# A helical minibinder against a MarR-family regulator

The starting design is a 66-residue minibinder with three helices. Its target is a MarR-family transcriptional regulator from Methanolacinia, against which it finds no well-defined position. All structures and changes in binding described here come from computation, not measurement.

Target sequence: MQDILNKDIPLGGLFSIIYRSRNIYLNNSMNTTGLSQGQVFALITLSKENNITQDRIAELFYLDKGTVARAVRKLEDSGYICRTQDPDNRRAHRLSLTEKGEKILPYIKEIANKWDKDVCKGFSPEDLDKFNSLLRTICERSLLSAMEVPGYGDRL

Starting design: MSPRARRRLERVQERLRELYEGAEDGTYRAAVRAMFDGDPKTPEMQPPADELYVLMTIALLLLDDD

Structure prediction before any mutation:
Amino acid sequence: MQDILNKDIPLGGLFSIIYRSRNIYLNNSMNTTGLSQGQVFALITLSKENNITQDRIAELFYLDKGTVARAVRKLEDSGYICRTQDPDNRRAHRLSLTEKGEKILPYIKEIANKWDKDVCKGFSPEDLDKFNSLLRTICERSLLSAMEVPGYGDRL
Amino acid sequence: MSPRARRRLERVQERLRELYEGAEDGTYRAAVRAMFDGDPKTPEMQPPADELYVLMTIALLLLDDD
Repeated sequence: MQDILNKDIPLGGLFSIIYRSRNIYLNNSMNTTGLSQGQVFALITLSKENNITQDRIAELFYLDKGTVARAVRKLEDSGYICRTQDPDNRRAHRLSLTEKGEKILPYIKEIANKWDKDVCKGFSPEDLDKFNSLLRTICERSLLSAMEVPGYGDRL
Repeated sequence: MSPRARRRLERVQERLRELYEGAEDGTYRAAVRAMFDGDPKTPEMQPPADELYVLMTIALLLLDDD
């Protein structure tokens, strides 16, 4: 097995191996939470913009309101978020993280951090800094290529 | 959020809008359902879901850009 990775694998092949193996790790590690990717996005949104409506979540990602409503319902039923009535407008309902919701996000983040530590183990801080700088540039170029957005060839 | 981050977010949202409005065969809707209603044990990583995932990730990262 190690001998396969010692050959000259093209850059795209290396990214594919990393991407797929990391997804296997995340899928196995996240198994007990029961959260979908979309539910995690909603929780992260609430952690960044607390006390917002479900319409704000739909607006941010341009998602249909039914999809957001189902995700919010599942998160509420599971105890990750709660709904509060605006005291100045009794028809407006706002979403916020519960204590359980606030705790699950650091847990998810630690799962990702463990992978980062494991695959980067033994590298010097200087090497990691150089690698991260190059990787961020490659990510930006990859996003521009994949999006094919007019004018993104100019730096934004 | 910085003015630069706001302009970038608006462009990301416009692309998300184009995906929503351009989906004639239900492929985008299926990708959204897979992402939100899929089993976390085996996440849905379909080609349309990849673009949706990338755009939503960028939008969240831009919210932190102060």

Each mutant carries substitutions in the binder and is compared with the running best from which it is made, initially the starting design.

## 1. Arg17 and Leu63

Leucine in place of Arg17, with lysine in place of Leu63, is predicted to be unfavorable for binding. Helix 1 loses a positive charge and helix 3 gains one. Neither design docks reliably, so contacts cannot explain the result.

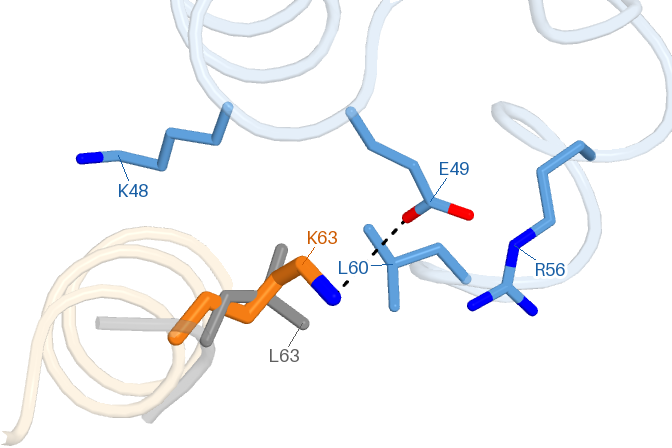
Lysine in place of binder Leu63, with the old side chain gray, the new one orange, and target Lys48, Glu49, Arg56 and Leu60 blue. In every panel, a dashed line is a polar contact in that particular model; the text goes by what most predictions agree on, which may be fewer bonds.

## 2. Arg4 and Gln13

For the binder carrying lysine in place of Arg4 and tryptophan in place of Gln13, the modelled association is disfavored relative to the running best. Helix 1 keeps its charge and acquires a bulky aromatic ring, but the binder's placement stays uncertain.

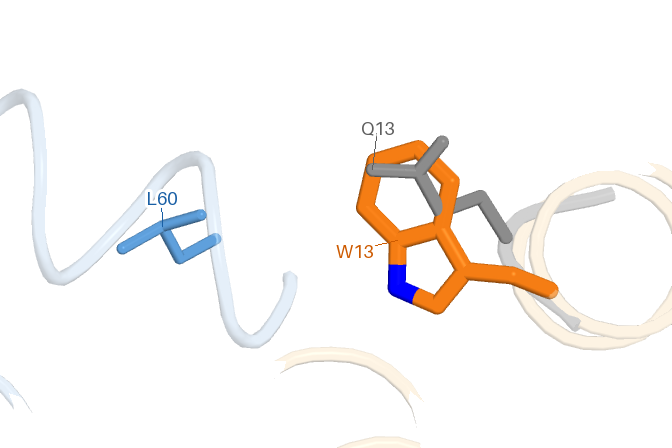
Tryptophan in place of Gln13 near target Leu60, with the old binder laid onto the new pose.

## 3. Arg4 and Met56

Leucine in place of Arg4 and valine in place of Met56 are evaluated together, and the predicted effect on binding is unfavorable. Valine is shorter than methionine and less suited to a helix, a possible cost to helix 3, though there is no dependable complex to examine.

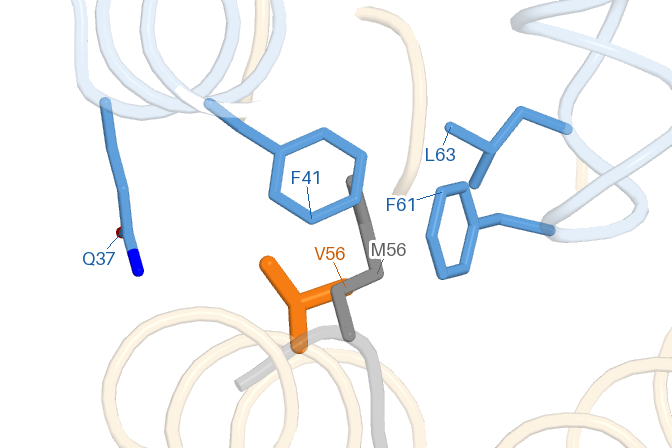
Valine in place of Met56, with target Gln37, Phe41, Phe61 and Leu63.

## 4. Lys41, Tyr53 and Leu61

When phenylalanine in place of Lys41, serine in place of Tyr53 and tryptophan in place of Leu61 are introduced, the complex is predicted to be weaker. A loop gains an aromatic ring, while helix 3 loses one and gains another, without settling the binder on a site.

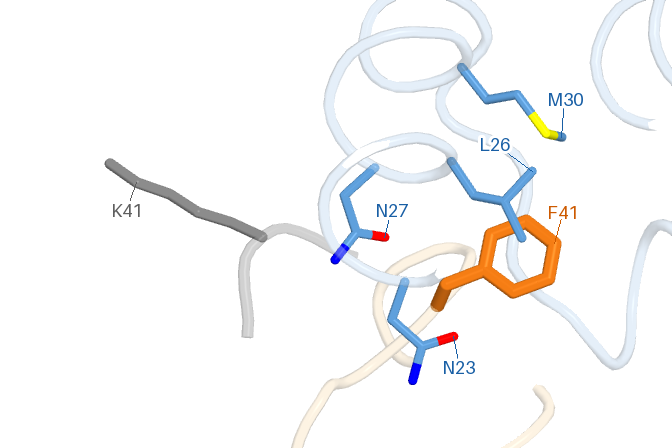
Phenylalanine in place of Lys41 near target Asn23, Leu26, Asn27 and Met30, with the old binder superposed on the new pose.

## 5. Tyr20, Ala59 and Leu63

The combination of leucine in place of Tyr20, serine in place of Ala59 and glutamate in place of Leu63 is computed to be unfavorable for binding. Helix 1 gives up a ring and helix 3 becomes more polar. Less nonpolar surface may be available for burial, but the docking remains unresolved.

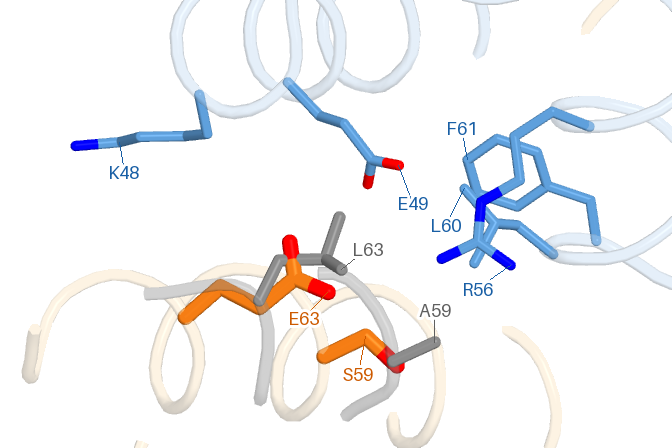
Glutamate in place of binder Leu63 and serine in place of Ala59, with target Lys48, Glu49, Arg56, Leu60 and Phe61.

## 6. Lys41, Met45 and Met56

With phenylalanine in place of Lys41, glutamate in place of Met45 and histidine in place of Met56, the predicted association is disfavored relative to the running best. Alongside the loop change, two methionines of helix 3 become polar residues. No trustworthy interface emerges to show which substitution matters.

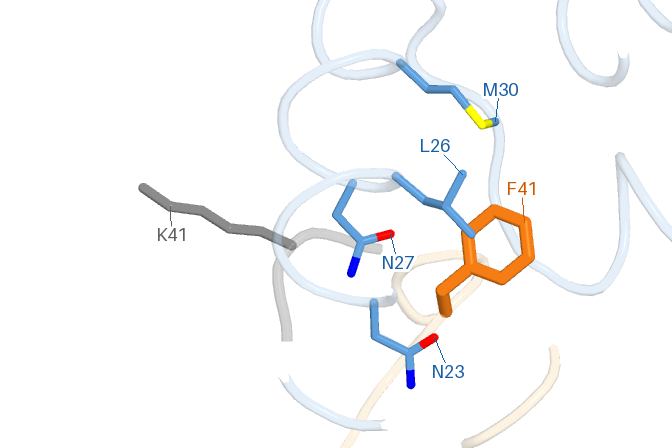
Phenylalanine in place of Lys41 beside target Asn23, Leu26, Asn27 and Met30, with the old binder overlaid on the new pose.

## 7. Leu16 and Met45

Valine in place of Leu16 and leucine in place of Met45 are assessed for their effect on binding, and the computed call is unfavorable. These substitutions in helices 1 and 3 preserve nonpolar character. The binding mode is still undefined, and the starting design remains the running best.

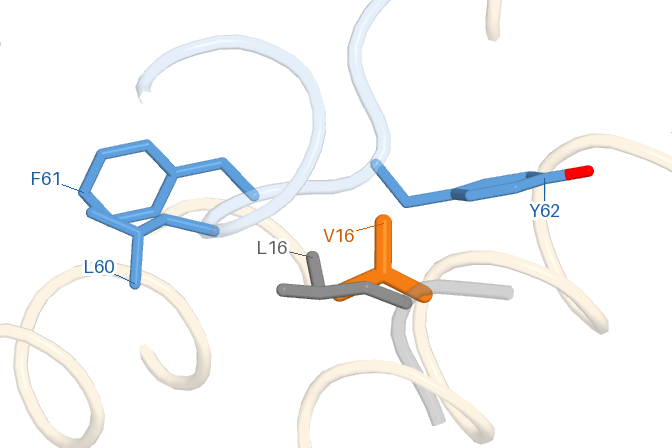
Valine in place of Leu16, with target Leu60, Phe61 and Tyr62.

## 8. Ala23 and Ile58

When aspartate in place of Ala23 and valine in place of Ile58 are introduced, the modelled complex is tighter. The binder now takes a definite position. Its Val58, on helix 3 and one carbon smaller than isoleucine, rests against target Leu143, while its loop residue Asp23 makes no lasting contact.

The smaller side chain may fit better, or aspartate may influence the loop's shape; their effects are not separated. Both are carried forward.

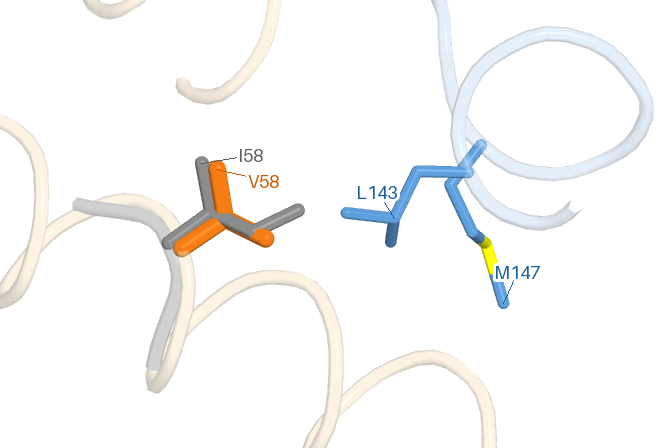
Valine in place of Ile58, with target Leu143 and Met147.

## 9. Glu21 and Tyr53

Arginine in place of Glu21, with asparagine in place of Tyr53, is predicted to be unfavorable for binding. In the running best, Glu21 on helix 1 touches and hydrogen-bonds to target Tyr62, and Tyr53 on helix 3 lies against target Gln37 and Phe41. The mutant no longer docks reliably. Plausibly, arginine cannot replace the carboxylate as an acceptor, or asparagine is too small to replace the ring.

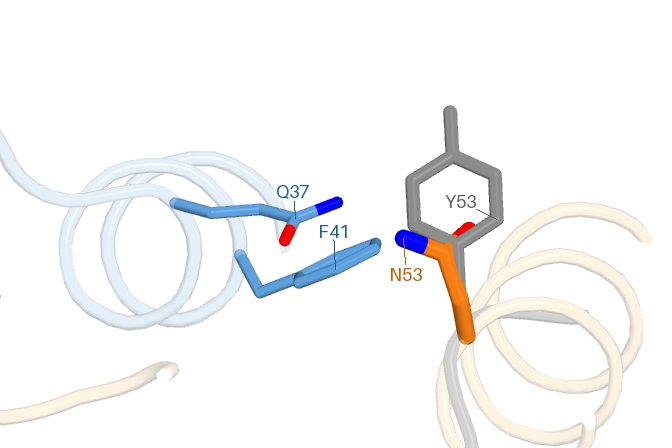
Asparagine in place of Tyr53, with target Gln37 and Phe41.

## 10. Arg8, Lys41 and Ala59

For the binder carrying leucine in place of Arg8, proline in place of Lys41 and methionine in place of Ala59, the predicted association is strongly favored over the running best. On helix 1, Arg8 only grazes target Leu156, whereas Leu8 meets target Met147. On helix 3, Ala59 touches target Phe61, and the longer Met59 reaches target Leu60 as well. In the loop, Pro41 gives up a faint contact with target Asn31.

Elsewhere, binder Arg11 gains a hydrogen bond to the backbone of target Met147, and binder Arg33 approaches the like-charged target Arg70. Binder Leu9 and Gln13 lose their interactions with target Leu60, as does Val32 with target Leu63. Better nonpolar packing or a stiffer loop could account for the large gain. All three substitutions are kept.

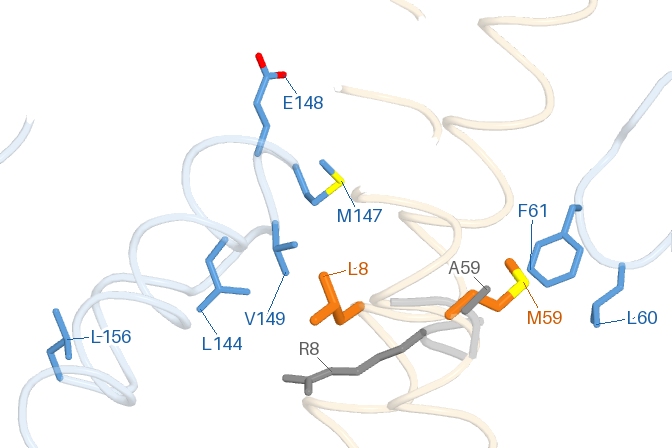
Methionine in place of Ala59 and leucine in place of Arg8, with target residues including Leu60, Phe61, Met147 and Leu156.

## 11. Met56 and Asp64

Phenylalanine in place of Met56 and serine in place of Asp64 are evaluated together, and the prediction for binding is unfavorable. Binder Phe56 keeps methionine's contacts with target Phe41 and Phe61 and adds target Leu63. Ser64, near the end of helix 3, loses the salt bridge to target Lys48, and the hydrogen bonds from binder Arg11 and Glu21 disappear. The extra packing apparently does not repay these polar losses.

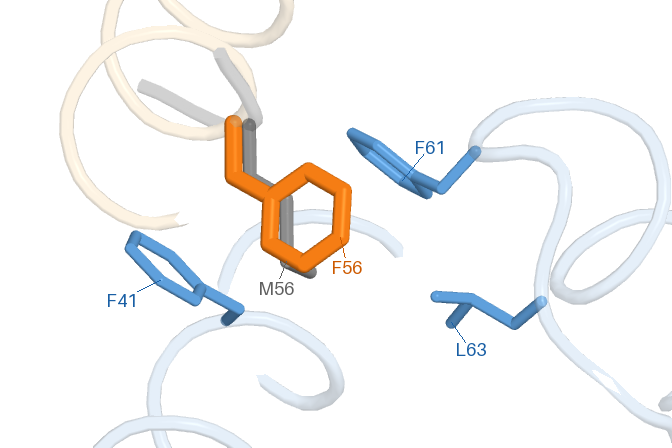
Phenylalanine in place of Met56, with target Phe41, Phe61 and Leu63.

## 12. Arg33 and Thr57

When glutamate in place of Arg33 and isoleucine in place of Thr57 are introduced, the complex is expected to be weaker. Glu33, on helix 2, removes the like-charge pairing with target Arg70 but only brushes it and target Thr67. Binder Ile57 sits more firmly on target Phe41, and binder Asp37 gains a salt bridge to target Lys74, although Met59 leaves target Leu60. These mostly attractive changes do not explain the outcome.

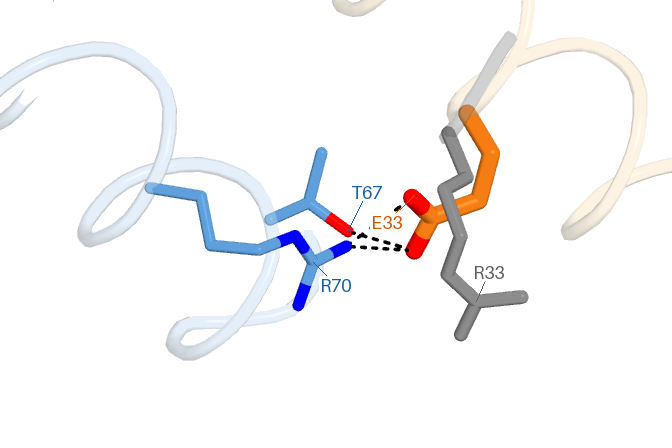
Glutamate in place of Arg33, with target Thr67 and Arg70.

## 13. Leu16 and Met56

Asparagine in place of Leu16, with phenylalanine in place of Met56, is computed to be unfavorable for binding. Binder Leu16 lies on target Phe61, whereas the polar Asn16 meets target Tyr62 instead. Phe56 retains both of methionine's aromatic partners.

Contacts shift along helix 1: Arg4 gains a salt bridge to target Glu140, but Tyr20 leaves target Asp64 and Glu21 loses its hydrogen bond. Uncovering target Phe61 may be costly, though Phe56, shared with mutant 11, could also be responsible.

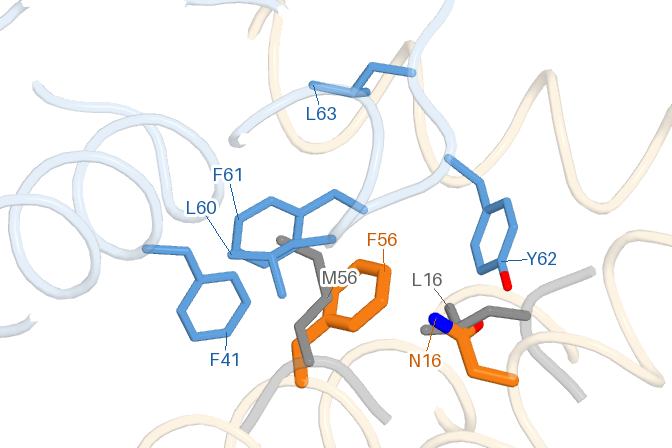
Phenylalanine in place of Met56 and asparagine in place of Leu16, with target Phe41, Leu60, Phe61, Tyr62 and Leu63.

## 14. Arg7 and Leu63

For the binder carrying histidine in place of Arg7 and lysine in place of Leu63, the modelled association is on par with the running best. His7 loses only a glancing contact with target Pro150. Binder Lys63 preserves leucine's packing against target Leu60 and adds a salt bridge to target Glu49. The cost of stripping water from the charges may offset their attraction. Neither substitution is kept.

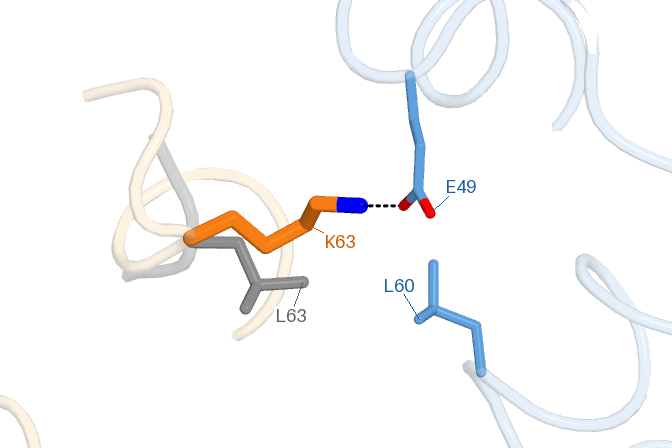
Lysine in place of binder Leu63, with target Glu49 and Leu60.

## 15. Pro48 and Leu61

Tyrosine in place of Pro48 and glutamate in place of Leu61 are assessed for their effect on binding, and the computed call is favorable. Neither helix 3 position holds a contact with the target before or after, but binder Val32 regains target Leu63. The benefit is probably indirect, perhaps through a backbone freed of proline or a more polar outer surface. Both substitutions join the running best.

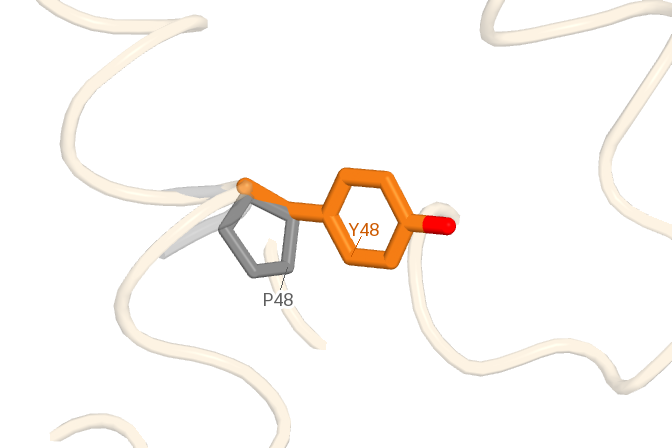
Tyrosine in place of Pro48, with no target residue near enough to be drawn.

## 16. Pro3 and Ala30

When glutamate in place of Pro3 and aspartate in place of Ala30 are introduced, the predicted strength of the complex is essentially no different. These positions in helices 1 and 2 do not engage the target in either design, which may explain the tolerance for added charge. The running best is unchanged.

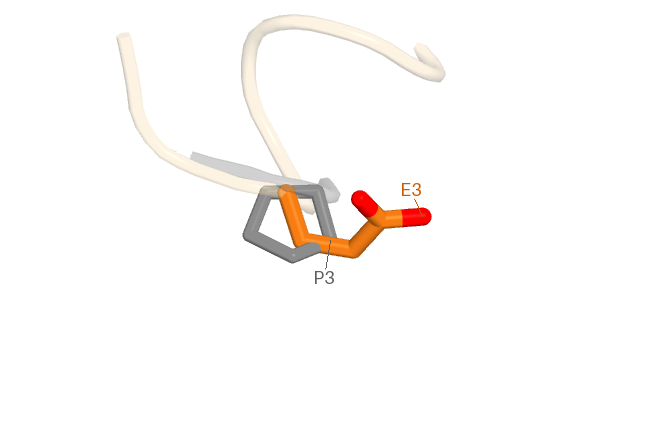
Glutamate in place of Pro3, with no target residue close enough to show.

## 17. Leu60 and Asp64

Aspartate in place of Leu60, with glutamate in place of Asp64, is predicted to be unfavorable for binding. Binder Leu60 nestles among target Phe41, Ile44, Thr45, Lys48 and Phe61. Aspartate hydrogen-bonds to Thr45 and makes a backbone hydrogen bond with Lys48, but loses Phe61 and brings a charge into largely nonpolar surroundings.

Binder Glu64, though still acidic, fails to keep the salt bridge to target Lys48. Either the partly buried charge or the lost ion pair could explain the decline.

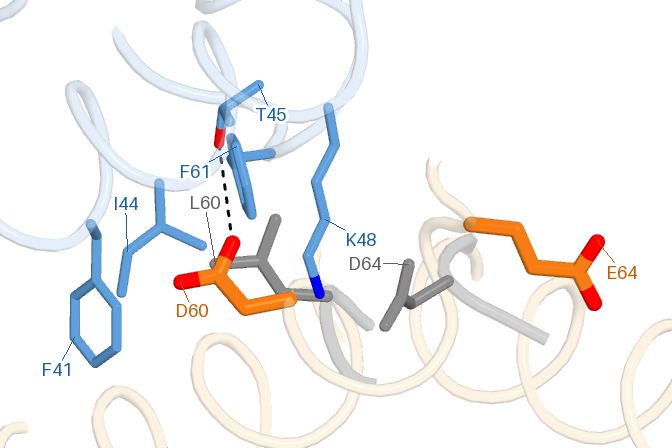
Aspartate in place of binder Leu60 and glutamate in place of binder Asp64, with target Phe41, Ile44, Thr45, Lys48 and Phe61.

## 18. Met56 and Val58

With lysine in place of Met56 and isoleucine in place of Val58, the computed association is strongly disfavored relative to the running best. Binder Met56 spans target Phe41 and Phe61, whereas lysine keeps only Phe41. Packing is also lost between binder Val32, Met35 and Tyr53 and target Leu63, Phe41 and Gln37, respectively.

A charge in this aromatic patch is a likely cause. Ile58 still touches target Leu143, but it reverses part of mutant 8 and may share the blame.

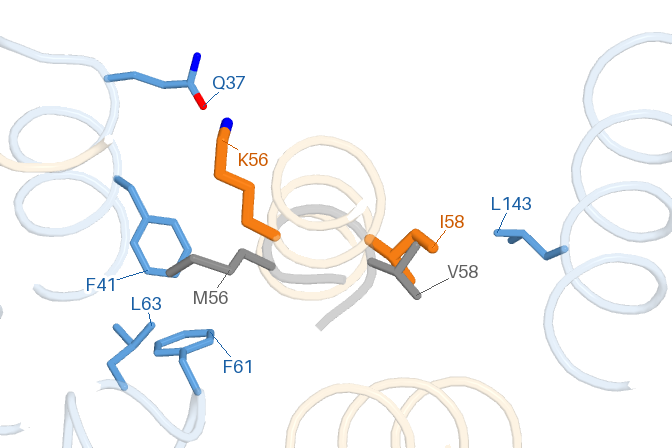
Lysine in place of Met56 and isoleucine in place of Val58, with target Gln37, Phe41, Phe61, Leu63 and Leu143.

## 19. Val32 and Tyr53

Asparagine in place of Val32 and tryptophan in place of Tyr53 are evaluated together, and the predicted effect on binding is unfavorable. On helix 2, Val32 presses against target Leu63, while Asn32 merely skims target Tyr62, Leu63 and Thr67. Binder Trp53 keeps target Phe41 but loses Gln37. An amide is probably a poor partner for leucine, and the larger ring may fit less well. Neither substitution is kept.

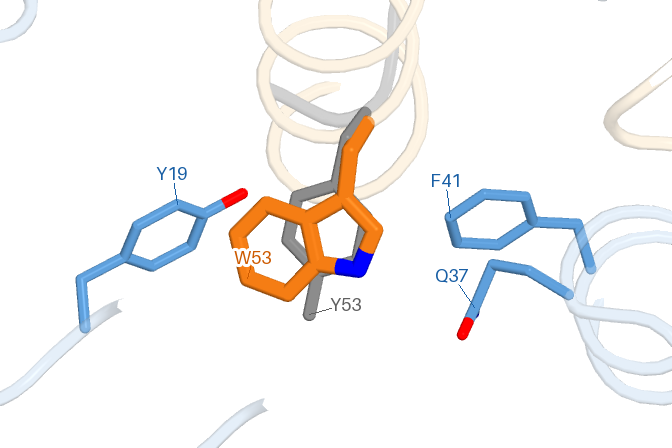
Tryptophan in place of Tyr53, with target Tyr19, Gln37 and Phe41.

## The resulting design and the target's preferences

The best design overall is mutant 15, with a well-defined modelled interface and predicted binding far better than that of the starting design. It carries Leu8, Asp23, Pro41, Tyr48, Val58, Met59 and Glu61.

Final sequence: MSPRARRLLERVQERLRELYEGDEDGTYRAAVRAMFDGDPPTPEMQPYADELYVLMTVMLELLDDD

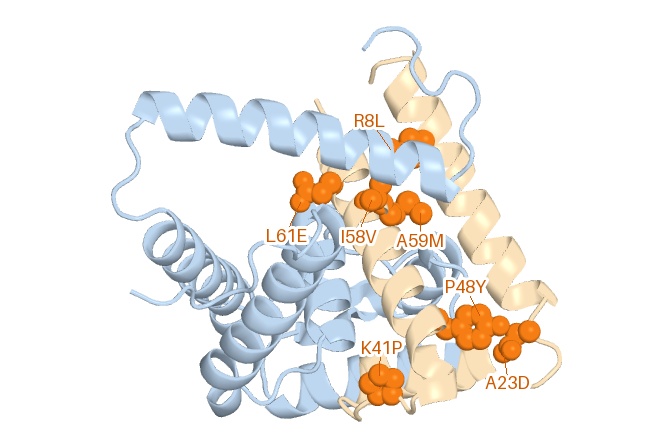
The whole final complex, with the target pale blue, the binder pale orange and side chains that differ from the start as orange spheres.

The predictions favor a nonpolar face on helix 3 that covers target Phe41 and Phe61. Binder Met56 and Leu60 touch both rings, Met59 and the helix 1 residue Leu16 add to the cover of Phe61, and Tyr53 and the helix 2 residue Met35 lie against target Gln37 and Phe41. Further hydrophobic side chains extend the interface: binder Val32 and Phe36 meet target Leu63, while binder Leu55 and Val58 meet target Met147 and Leu143, respectively.

Around this core, the favored design pairs binder Asp64 with target Lys48 and binder Asp37 with target Arg70. Its Arg11 hydrogen-bonds to the backbone of target Met147, its Arg17 and Tyr20 rest on target Tyr62, and its helix 2 backbone hydrogen-bonds to target Ser36 and Gly38.

Because substitutions always come in groups, the preferences of single positions remain inferences. The predictions argue against charge at binder positions 56 and 60, polar amides at 16 and 32, and replacement of binder Tyr53, Met56 or Asp64. They favor keeping the nonpolar core and its polar edge intact, and they do not reliably reward a larger ring or an extra salt bridge.